Improving a minibinder against a DUF4878 protein

The target is a DUF4878 domain-containing protein from Chitinophagaceae: MKKLALLLVASLPLFWACNSNDETSAQQGENDIDAARMFIRSALDGKWKDARRLIVQDPVNVEDLETAERMADRRDALTQRNYREAQITIHDTRKVGDSVSIVTYSNTFKKQKDSVKVVRVGSQWLVDLKYSFPNTNAVQQ

The starting 75-residue binder: SLAKLIRKANIAISYARKFVELTKKLAKAIKRLADNDGDDEDEIKQEIKDNISGLIDKVDEILFAFEEMEDILNQ

A model of the two together, with the target as the first chain:
């Protein structure tokens, strides 16, 4: 019990020390797992501006994110708090060539496994939300 | 607005597929509870509760997608 509390205190200063300007830009998905974790954390925290920077910037991805934001805004304050307090578990990463990864994750609040696709765009890894909501029609929207 | 309507329908379909997946997981967990020799009973019961919570969340997500489709049609 006491040593667990000391561990939490020790990790918090490092987190706040990383809160300098320009580090937010440097944390825009340097690898596949980081990109997935940063996006999931941003969504759980309701930080939709941060989440917006972590997705592929096509209009469908932007609309998908705005839909997620509108749904999250309907949650009551207790539910929003539970998501903010939830911890992320990365269960598996399935790599598809050098530029695509499917990251399987869960959180301690909802426990259910889900997957998110990250793709490499230049030197950054970005979330492609279209994987989570695939088009079931061959005709493009 | 048609493109947005189609996108919301695809979102609802995706949530519905996840709902079916969770329903299958729930059925398997219930069978495992029925077959359990005792040591894992509390863990299996917790899995069932988590699956039910996930199913309820999927219903809410599907309903939200339908509400947004309705809003697009009523603008």
């Amino acid at each position: 019990m006491k040593k667990l509390a000391l561990l939490l205190v020790a990790s918090l200063p490092l987190f706040w020390a990383c809160n300098s300007n320009d580090e937010t830009s440097a944390q825009q998905g340097e690898n596949d797992i980081d990109a997935a974790r940063m996006f999931i954390r941003s969504a759980l925290d309701g930080k939709w501006k941060d989440a917006r920077r972590l997705i592929v910037q096509d209009p469908v991805n932007v609309e998908d994110l705005e839909t997620a934001e509108r749904m999250a805004d309907r949650r009551d304050a207790l539910t929003q708090r539970n998501y903010r307090e939830a911890q992320i578990t990365i269960h598996d990463t399935r790599k598809v060539g050098d530029s695509v990864s499917i990251v399987t994750y869960s959180n301690t609040f909802k426990k259910q496994k889900d997957s998110v696709k990250v793709v490499r765009v230049g030197s950054q890894w970005l979330v492609d939300l279209k994987y989570s909501f695939p088009n079931t029609n061959a005709v493009q929207q | 607005s048609l493109a947005k309507l189609i996108r919301k329908a695809n979102i609802a379909i995706s949530y519905a597929r996840k709902f079916v997946e969770l329903t299958k997981k729930l059925a398997k967990a219930i069978k495992r509870l029925a077959d359990n020799d005792g040591d894992d009973e509390d863990e299996i019961k917790q899995e069932i509760k988590d699956n039910i919570s996930g199913l309820i969340d999927k219903v809410d997500e599907i309903l939200f997608a339908f509400e947004e489709m309705e809003d697009i049609l009523n603008q």

All structures and binding effects here are predicted by computation, not measured.

Round 1. Is predicted binding weaker or stronger with the binder mutations R to E at position 7 (helix 1) and G to T at position 54 (helix 2)?

Result: Weaker. R7 forms a salt bridge with target D64, rests against V60 and F133, and hydrogen-bonds to the F133 backbone. E7 gives all this up and probably repels target E63. T54 meets target Q112, but the binder shifts. The starting design remains the incumbent, the best so far.

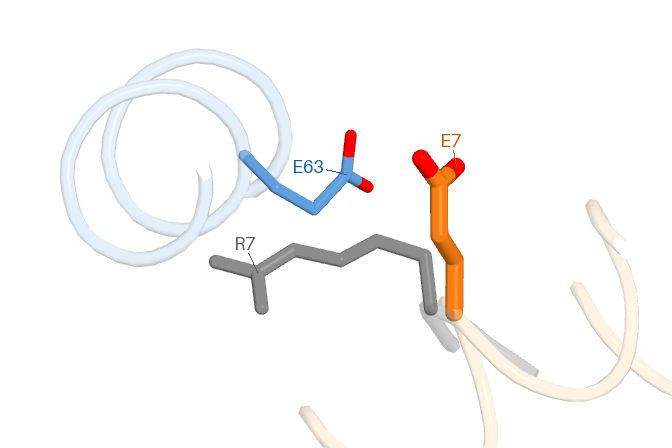
R to E at position 7 near target E63, with the old binder overlaid on the new pose (old side chain gray, new orange, target blue). Throughout, dashed lines are the polar contacts of just the one model drawn; the text goes by what most predictions agree on, which may be fewer bonds.

Round 2. Is modelled affinity lower or higher after I to M at position 11 (helix 1) and E to Q at position 61 (helix 2)?

Result: Higher. I11 touches only target F133, while the longer, flexible M11 also reaches D64 and T67, plausibly filling the interface better. Q61 lies against target M71, as E61 does. Both mutations enter the new incumbent.

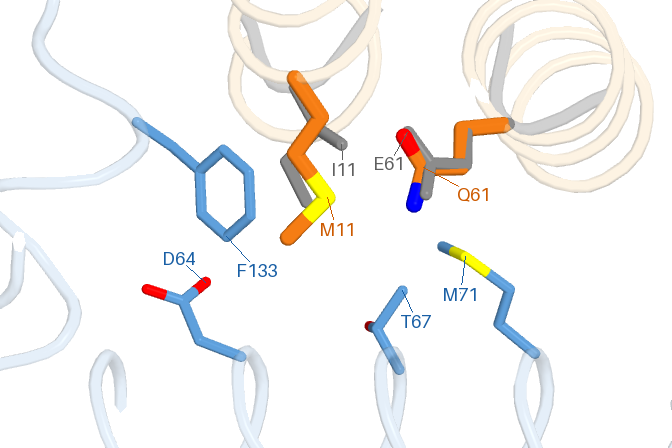
I to M at position 11 and E to Q at position 61, with target D64, T67, M71 and F133.

Round 3. True or false: R to L at position 17 (helix 1) with N to A at position 51 (helix 2) leaves predicted binding about equal to the incumbent's?

Result: True. R17 only grazes target P134 and T136, so L17 has little to lose by making no lasting contact. Position 51 skims target Q112 either way. The incumbent stays.

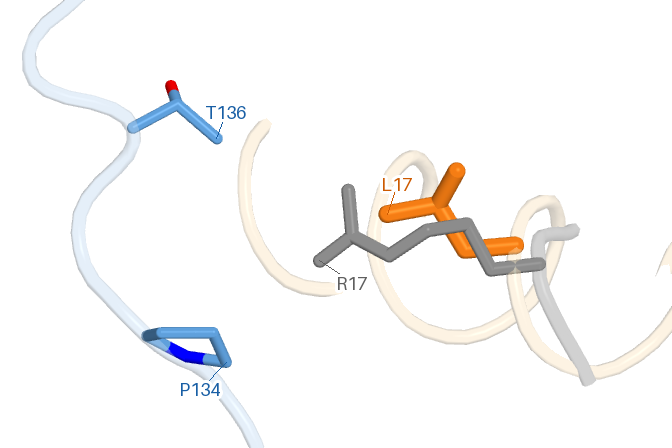
R to L at position 17, with target P134 and T136.

Round 4. Would K to Q at position 18 (helix 1) with F to E at position 64 (helix 2) be expected to mature affinity?

Result: No, predicted affinity erodes. Q18 loses the salt bridge from K18 to target D114. E64 pairs with target R70 and R74, but lacks the ring that F64 lays across them, and the binder moves. The new charge pairs apparently cannot cover the losses. Neither mutation is kept.

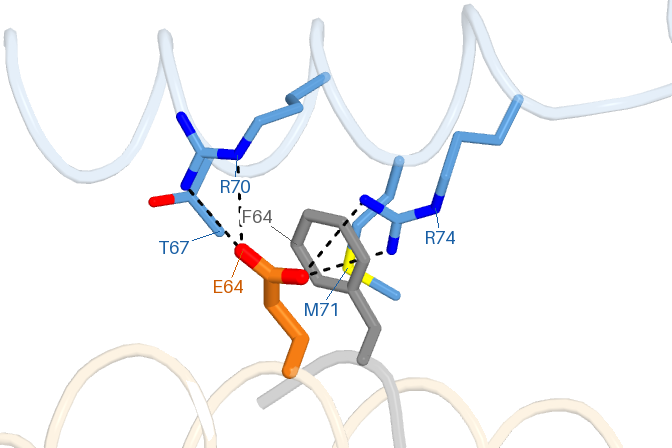
F to E at position 64, with target T67, R70, M71 and R74.

Round 5. Is a variant with S to M at position 14 and R to Y at position 17, both in helix 1, predicted to bind more strongly?

Result: No, it appears comparable. M14 sits against target F133 just as the small S14 does, and Y17 finds no steady partner. Extra bulk seems to add nothing, and the incumbent stands.

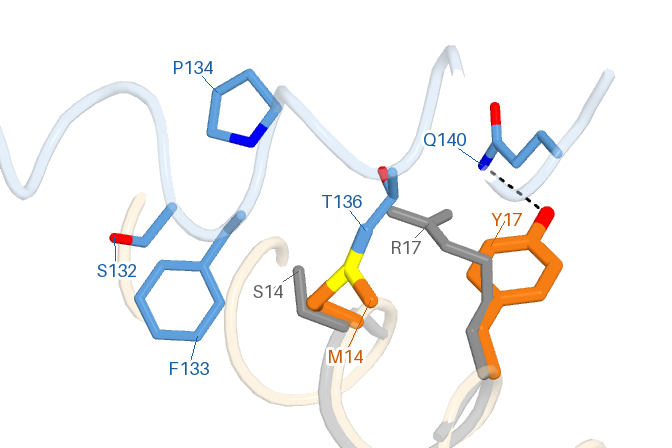
S to M at position 14 and R to Y at position 17, with target S132, F133, P134 and T136.

Round 6. Weaker or stronger in the model: R to M at position 7 with E to K at position 67 (helix 2)?

Result: Weaker. M7 touches target V60 and E63 but cannot reproduce the arginine's bonds to D64 and the F133 backbone. K67 forfeits the salt bridge from E67 to target R74. Either loss could be responsible, and both mutations are dropped.

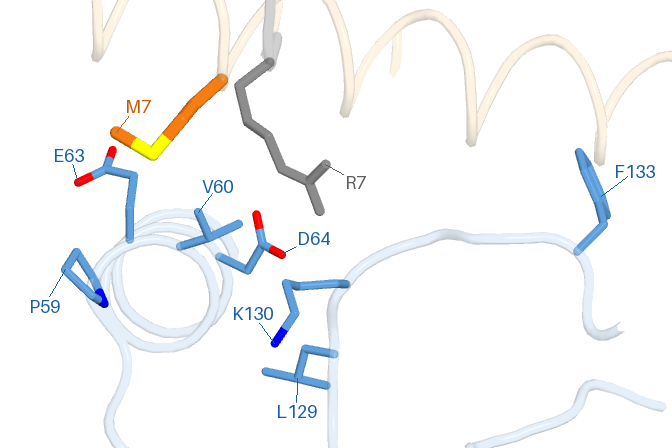
R to M at position 7, with target V60, E63, D64 and F133.

Round 7. Is computed binding lower or higher after K to T at position 8 and N to F at position 10, both in helix 1?

Result: Much lower. K8 pairs with target E63 and hydrogen-bonds to T67, while the N10 amide bonds to the target loop at N135 and T136. Neither replacement holds a contact, probably because threonine is too short and phenylalanine too nonpolar. The binder shifts, and the variant is discarded.

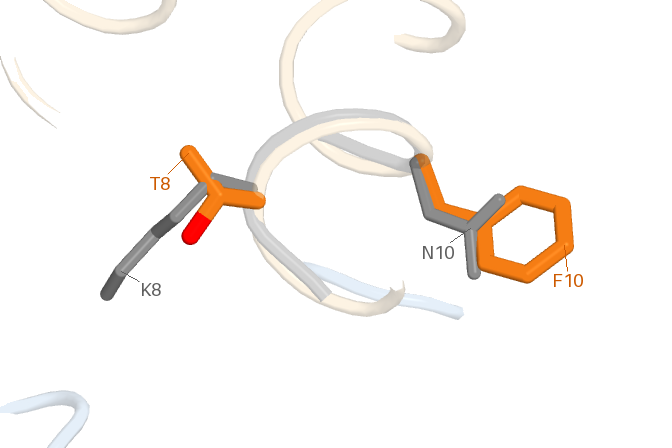
K to T at position 8 and N to F at position 10, with the old binder overlaid on the new pose and no target residue near enough to draw.

Round 8. True or false: N to S at position 10 with D to W at position 57 (helix 2) leaves expected binding about the same?

Result: False; it is predicted to be far worse. S10, though polar, loses the bonds to target N135 and T136, suggesting that reach matters too. W57 still leans on target K110 but lacks the charge for D57's salt bridge. The pose changes, and the incumbent holds.

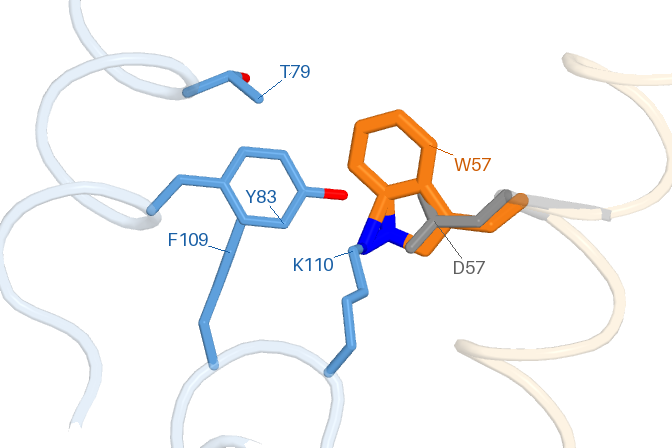
D to W at position 57, with target Y83, F109 and K110.

Round 9. Would K to Y at position 18 with Q to M at position 61 count as affinity-maturing in the model?

Result: No, predicted affinity falls. Y18 surrenders the salt bridge to target D114 and gains no stable contact. M61 preserves the contact with target M71, so the missing positive charge is the likelier cause. Neither mutation carries forward.

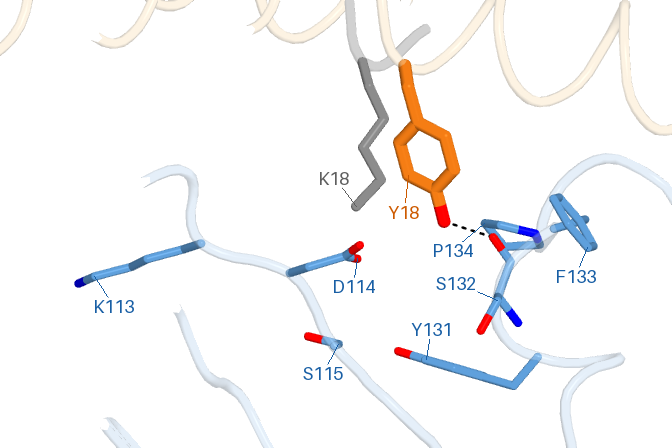
K to Y at position 18, with target K113, D114, S132 and F133.

Round 10. Is a variant with G to Y at position 54 and F to I at position 64 predicted to bind more strongly?

Result: No, it appears far weaker. Where G54 has no steady contact, Y54 presses on target K110 and Q112. The binder shifts, perhaps from crowding, and its D50 loses a backbone hydrogen bond to target Q112. I64 keeps target M71 and R74 but misses T67 and R70, which F64 reaches. The incumbent remains.

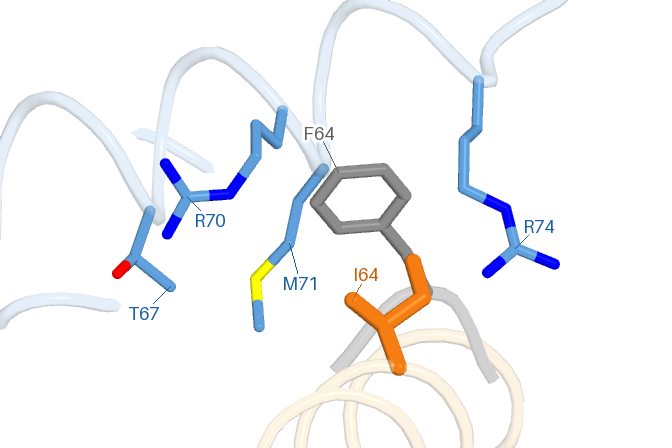
F to I at position 64, with target T67, R70, M71 and R74.

Round 11. Is predicted binding weaker or stronger with I to T at position 13 and S to L at position 14, both in helix 1?

Result: Neither. T13 gives up only a glancing touch on target T136, and L14 trades target F133 for neighbouring P134. These positions look tolerant, and the incumbent is unchanged.

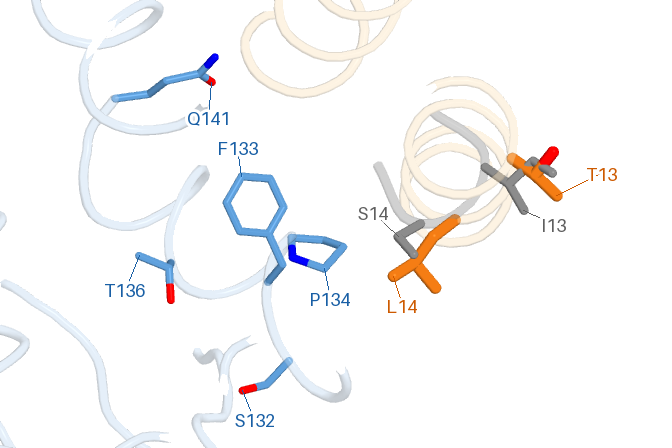
I to T at position 13 and S to L at position 14, with target F133, P134 and T136.

Round 12. Is modelled affinity lower or higher after D to Q at position 57 and F to Y at position 64?

Result: Lower. Neutral Q57 exchanges the salt bridge to target K110 for a hydrogen bond to Y83. Y64 hydrogen-bonds to target R70 but loses the phenylalanine's packing there and on T67. The new bonds seem a poor trade, and both mutations are set aside.

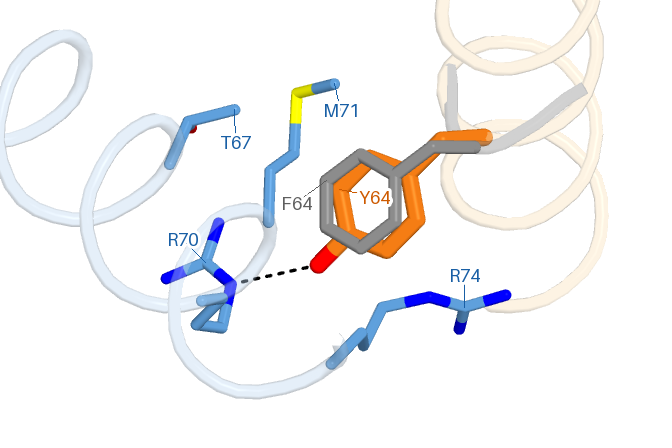
F to Y at position 64, with target T67, R70, M71 and R74.

Round 13. True or false: N to L at position 51 with A to L at position 65, both in helix 2, leaves predicted binding about level?

Result: False; the variant is predicted to bind better. A65 has no steady contact, whereas L65 reaches target M71, a natural hydrophobic partner. Binder R7 also gains a hydrogen bond to target N135. L51, like N51, only skims target Q112, so L65 is the likelier contributor. Both join the incumbent.

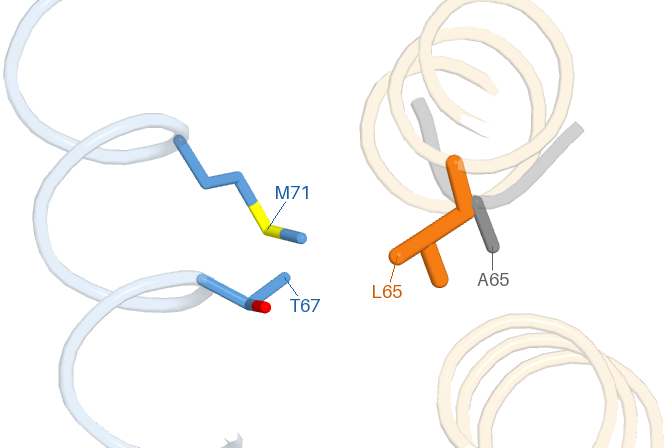
A to L at position 65, with target T67 and M71.

Round 14. Would R to H at position 7 with L to D at position 65 be expected to mature affinity?

Result: No, predicted affinity declines. The shorter H7 hydrogen-bonds to target D64 but loses the salt bridge and the links to F133 and N135. Charged D65 abandons nonpolar target M71, and the binder shifts. The incumbent keeps its place.

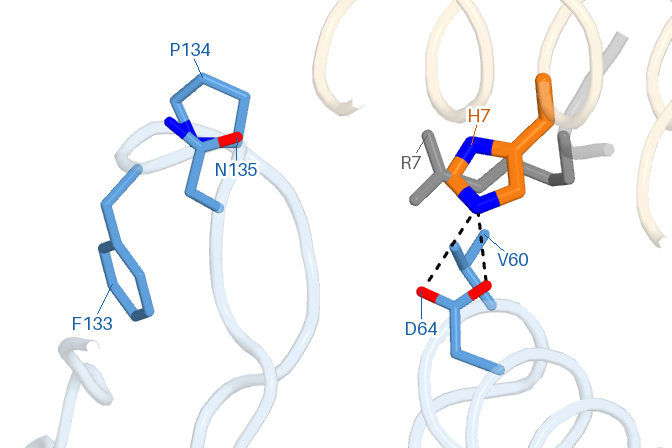
R to H at position 7, with target V60, D64, F133 and N135.

Round 15. Is a variant with K to F at position 4 (helix 1) and E to F at position 68 (helix 2) predicted to bind more strongly?

Result: No, it appears weaker. F4 puts a ring against acidic target E63, which K4 only brushes. F68 replaces a salt bridge to target R70 with packing. Binder R7 and N10 also lose their hydrogen bonds to target N135, which may contribute. Neither mutation stays.

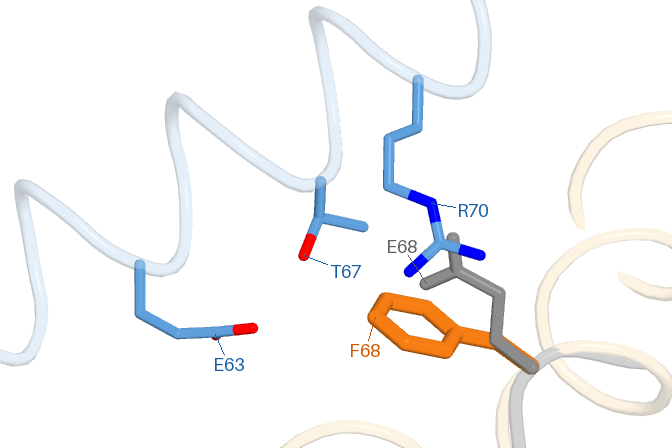
E to F at position 68, with target E63, T67 and R70.

Round 16. Weaker or stronger in the model: Q to D at position 61 with E to L at position 68?

Result: Neither. D61 keeps target M71 and adds a salt bridge to R75. L68 lies against target R70 without E68's salt bridge, and binder E67 loses its own to target R74. Gains and losses may cancel, and the incumbent continues.

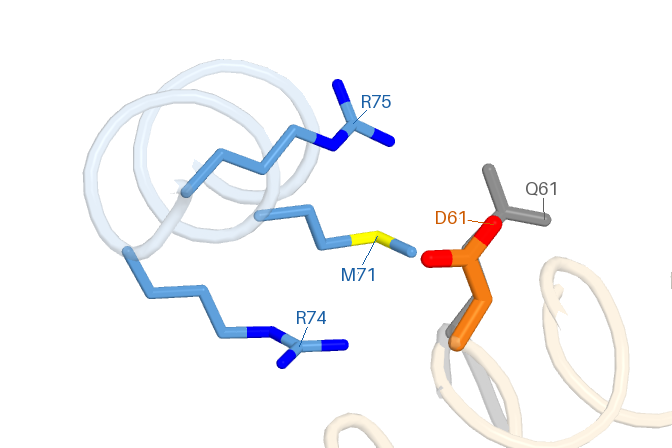
Q to D at position 61, with target M71, R74 and R75.

Round 17. Is computed binding lower or higher after K to E at position 31 (helix 1) and Q to E at position 61?

Result: Essentially the same, so neither is adopted. Position 31 has no steady target contact either way, and E61 touches target M71 as Q61 does. Since restoring glutamate costs nothing evident, M11 probably supplied the gain in round 2.

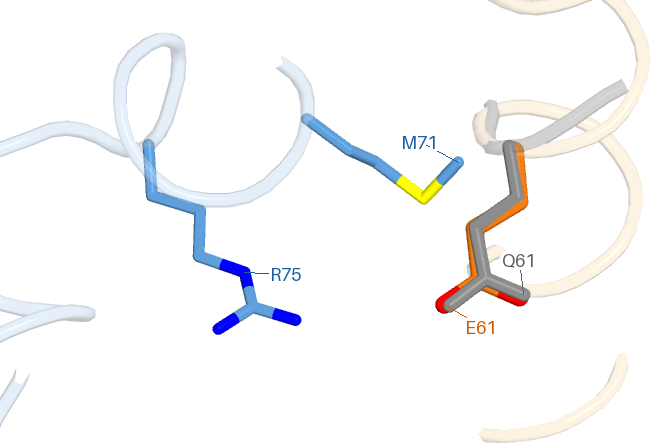
Q to E at position 61, with target M71 and R75.

Round 18. True or false: K to R at position 18 with S to D at position 53 (helix 2) leaves predicted binding about equal?

Result: False; predicted binding improves. In this incumbent, K18 hydrogen-bonds to the backbone of target K113, whereas R18 pairs with D114 and bonds to the S132 backbone. D53 turns the serine's hydrogen bond to target K110 into a salt bridge. Both suit the local charges, so either could help, and both are kept.

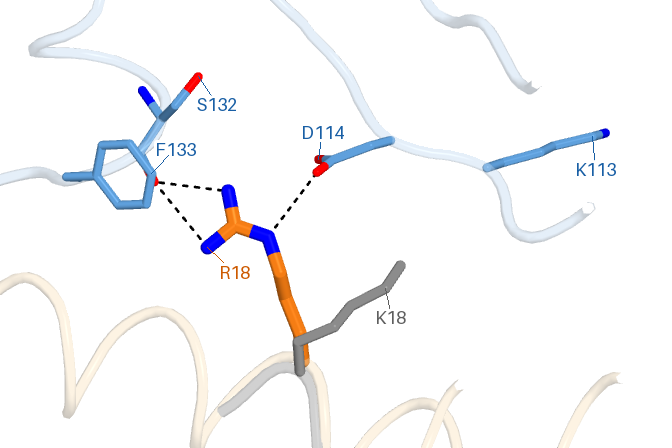
K to R at position 18, with target K113, D114, S132 and F133.

This variant is the overall best. It carries M11, R18, L51, D53, Q61 and L65, and is predicted to bind far better than the start, through a confidently modelled interface: SLAKLIRKANMAISYARRFVELTKKLAKAIKRLADNDGDDEDEIKQEIKDLIDGLIDKVDQILFLFEEMEDILNQ

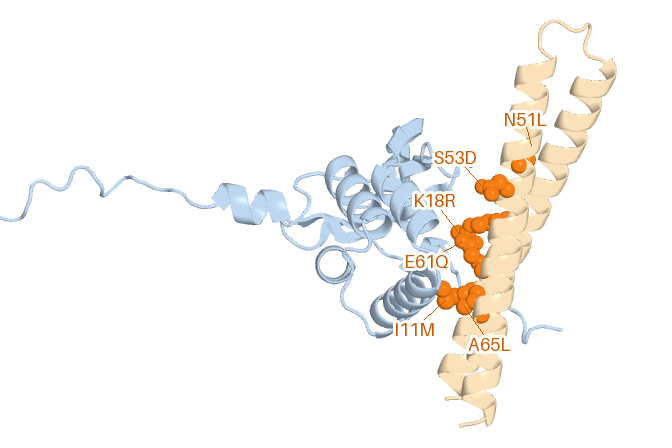
The final complex, with the target pale blue, the binder pale orange and side chains that differ from the start as orange spheres.

Because mutations came in pairs, preferences at single positions are inferences. On binder helix 1, the predictions favor long positive side chains facing the target's acids: R7 at D64, K8 at E63 and R18 at D114. They also favor the N10 amide at target N135 and T136, and flexible M11 against T67 and F133.

On helix 2, they favor acidic D53 and D57 at target K110, F64 across target R70, M71 and R74, and hydrophobic L65 on M71. Binder E67 and E68 complement target R74 and R70, though those salt bridges look less essential. Positions 13, 14, 17, 31, 51 and 61 appear tolerant.

The predictions argue against replacing R7, N10 or F64, removing the charge at 8, 18 or 57, enlarging G54, or placing an acid at 65.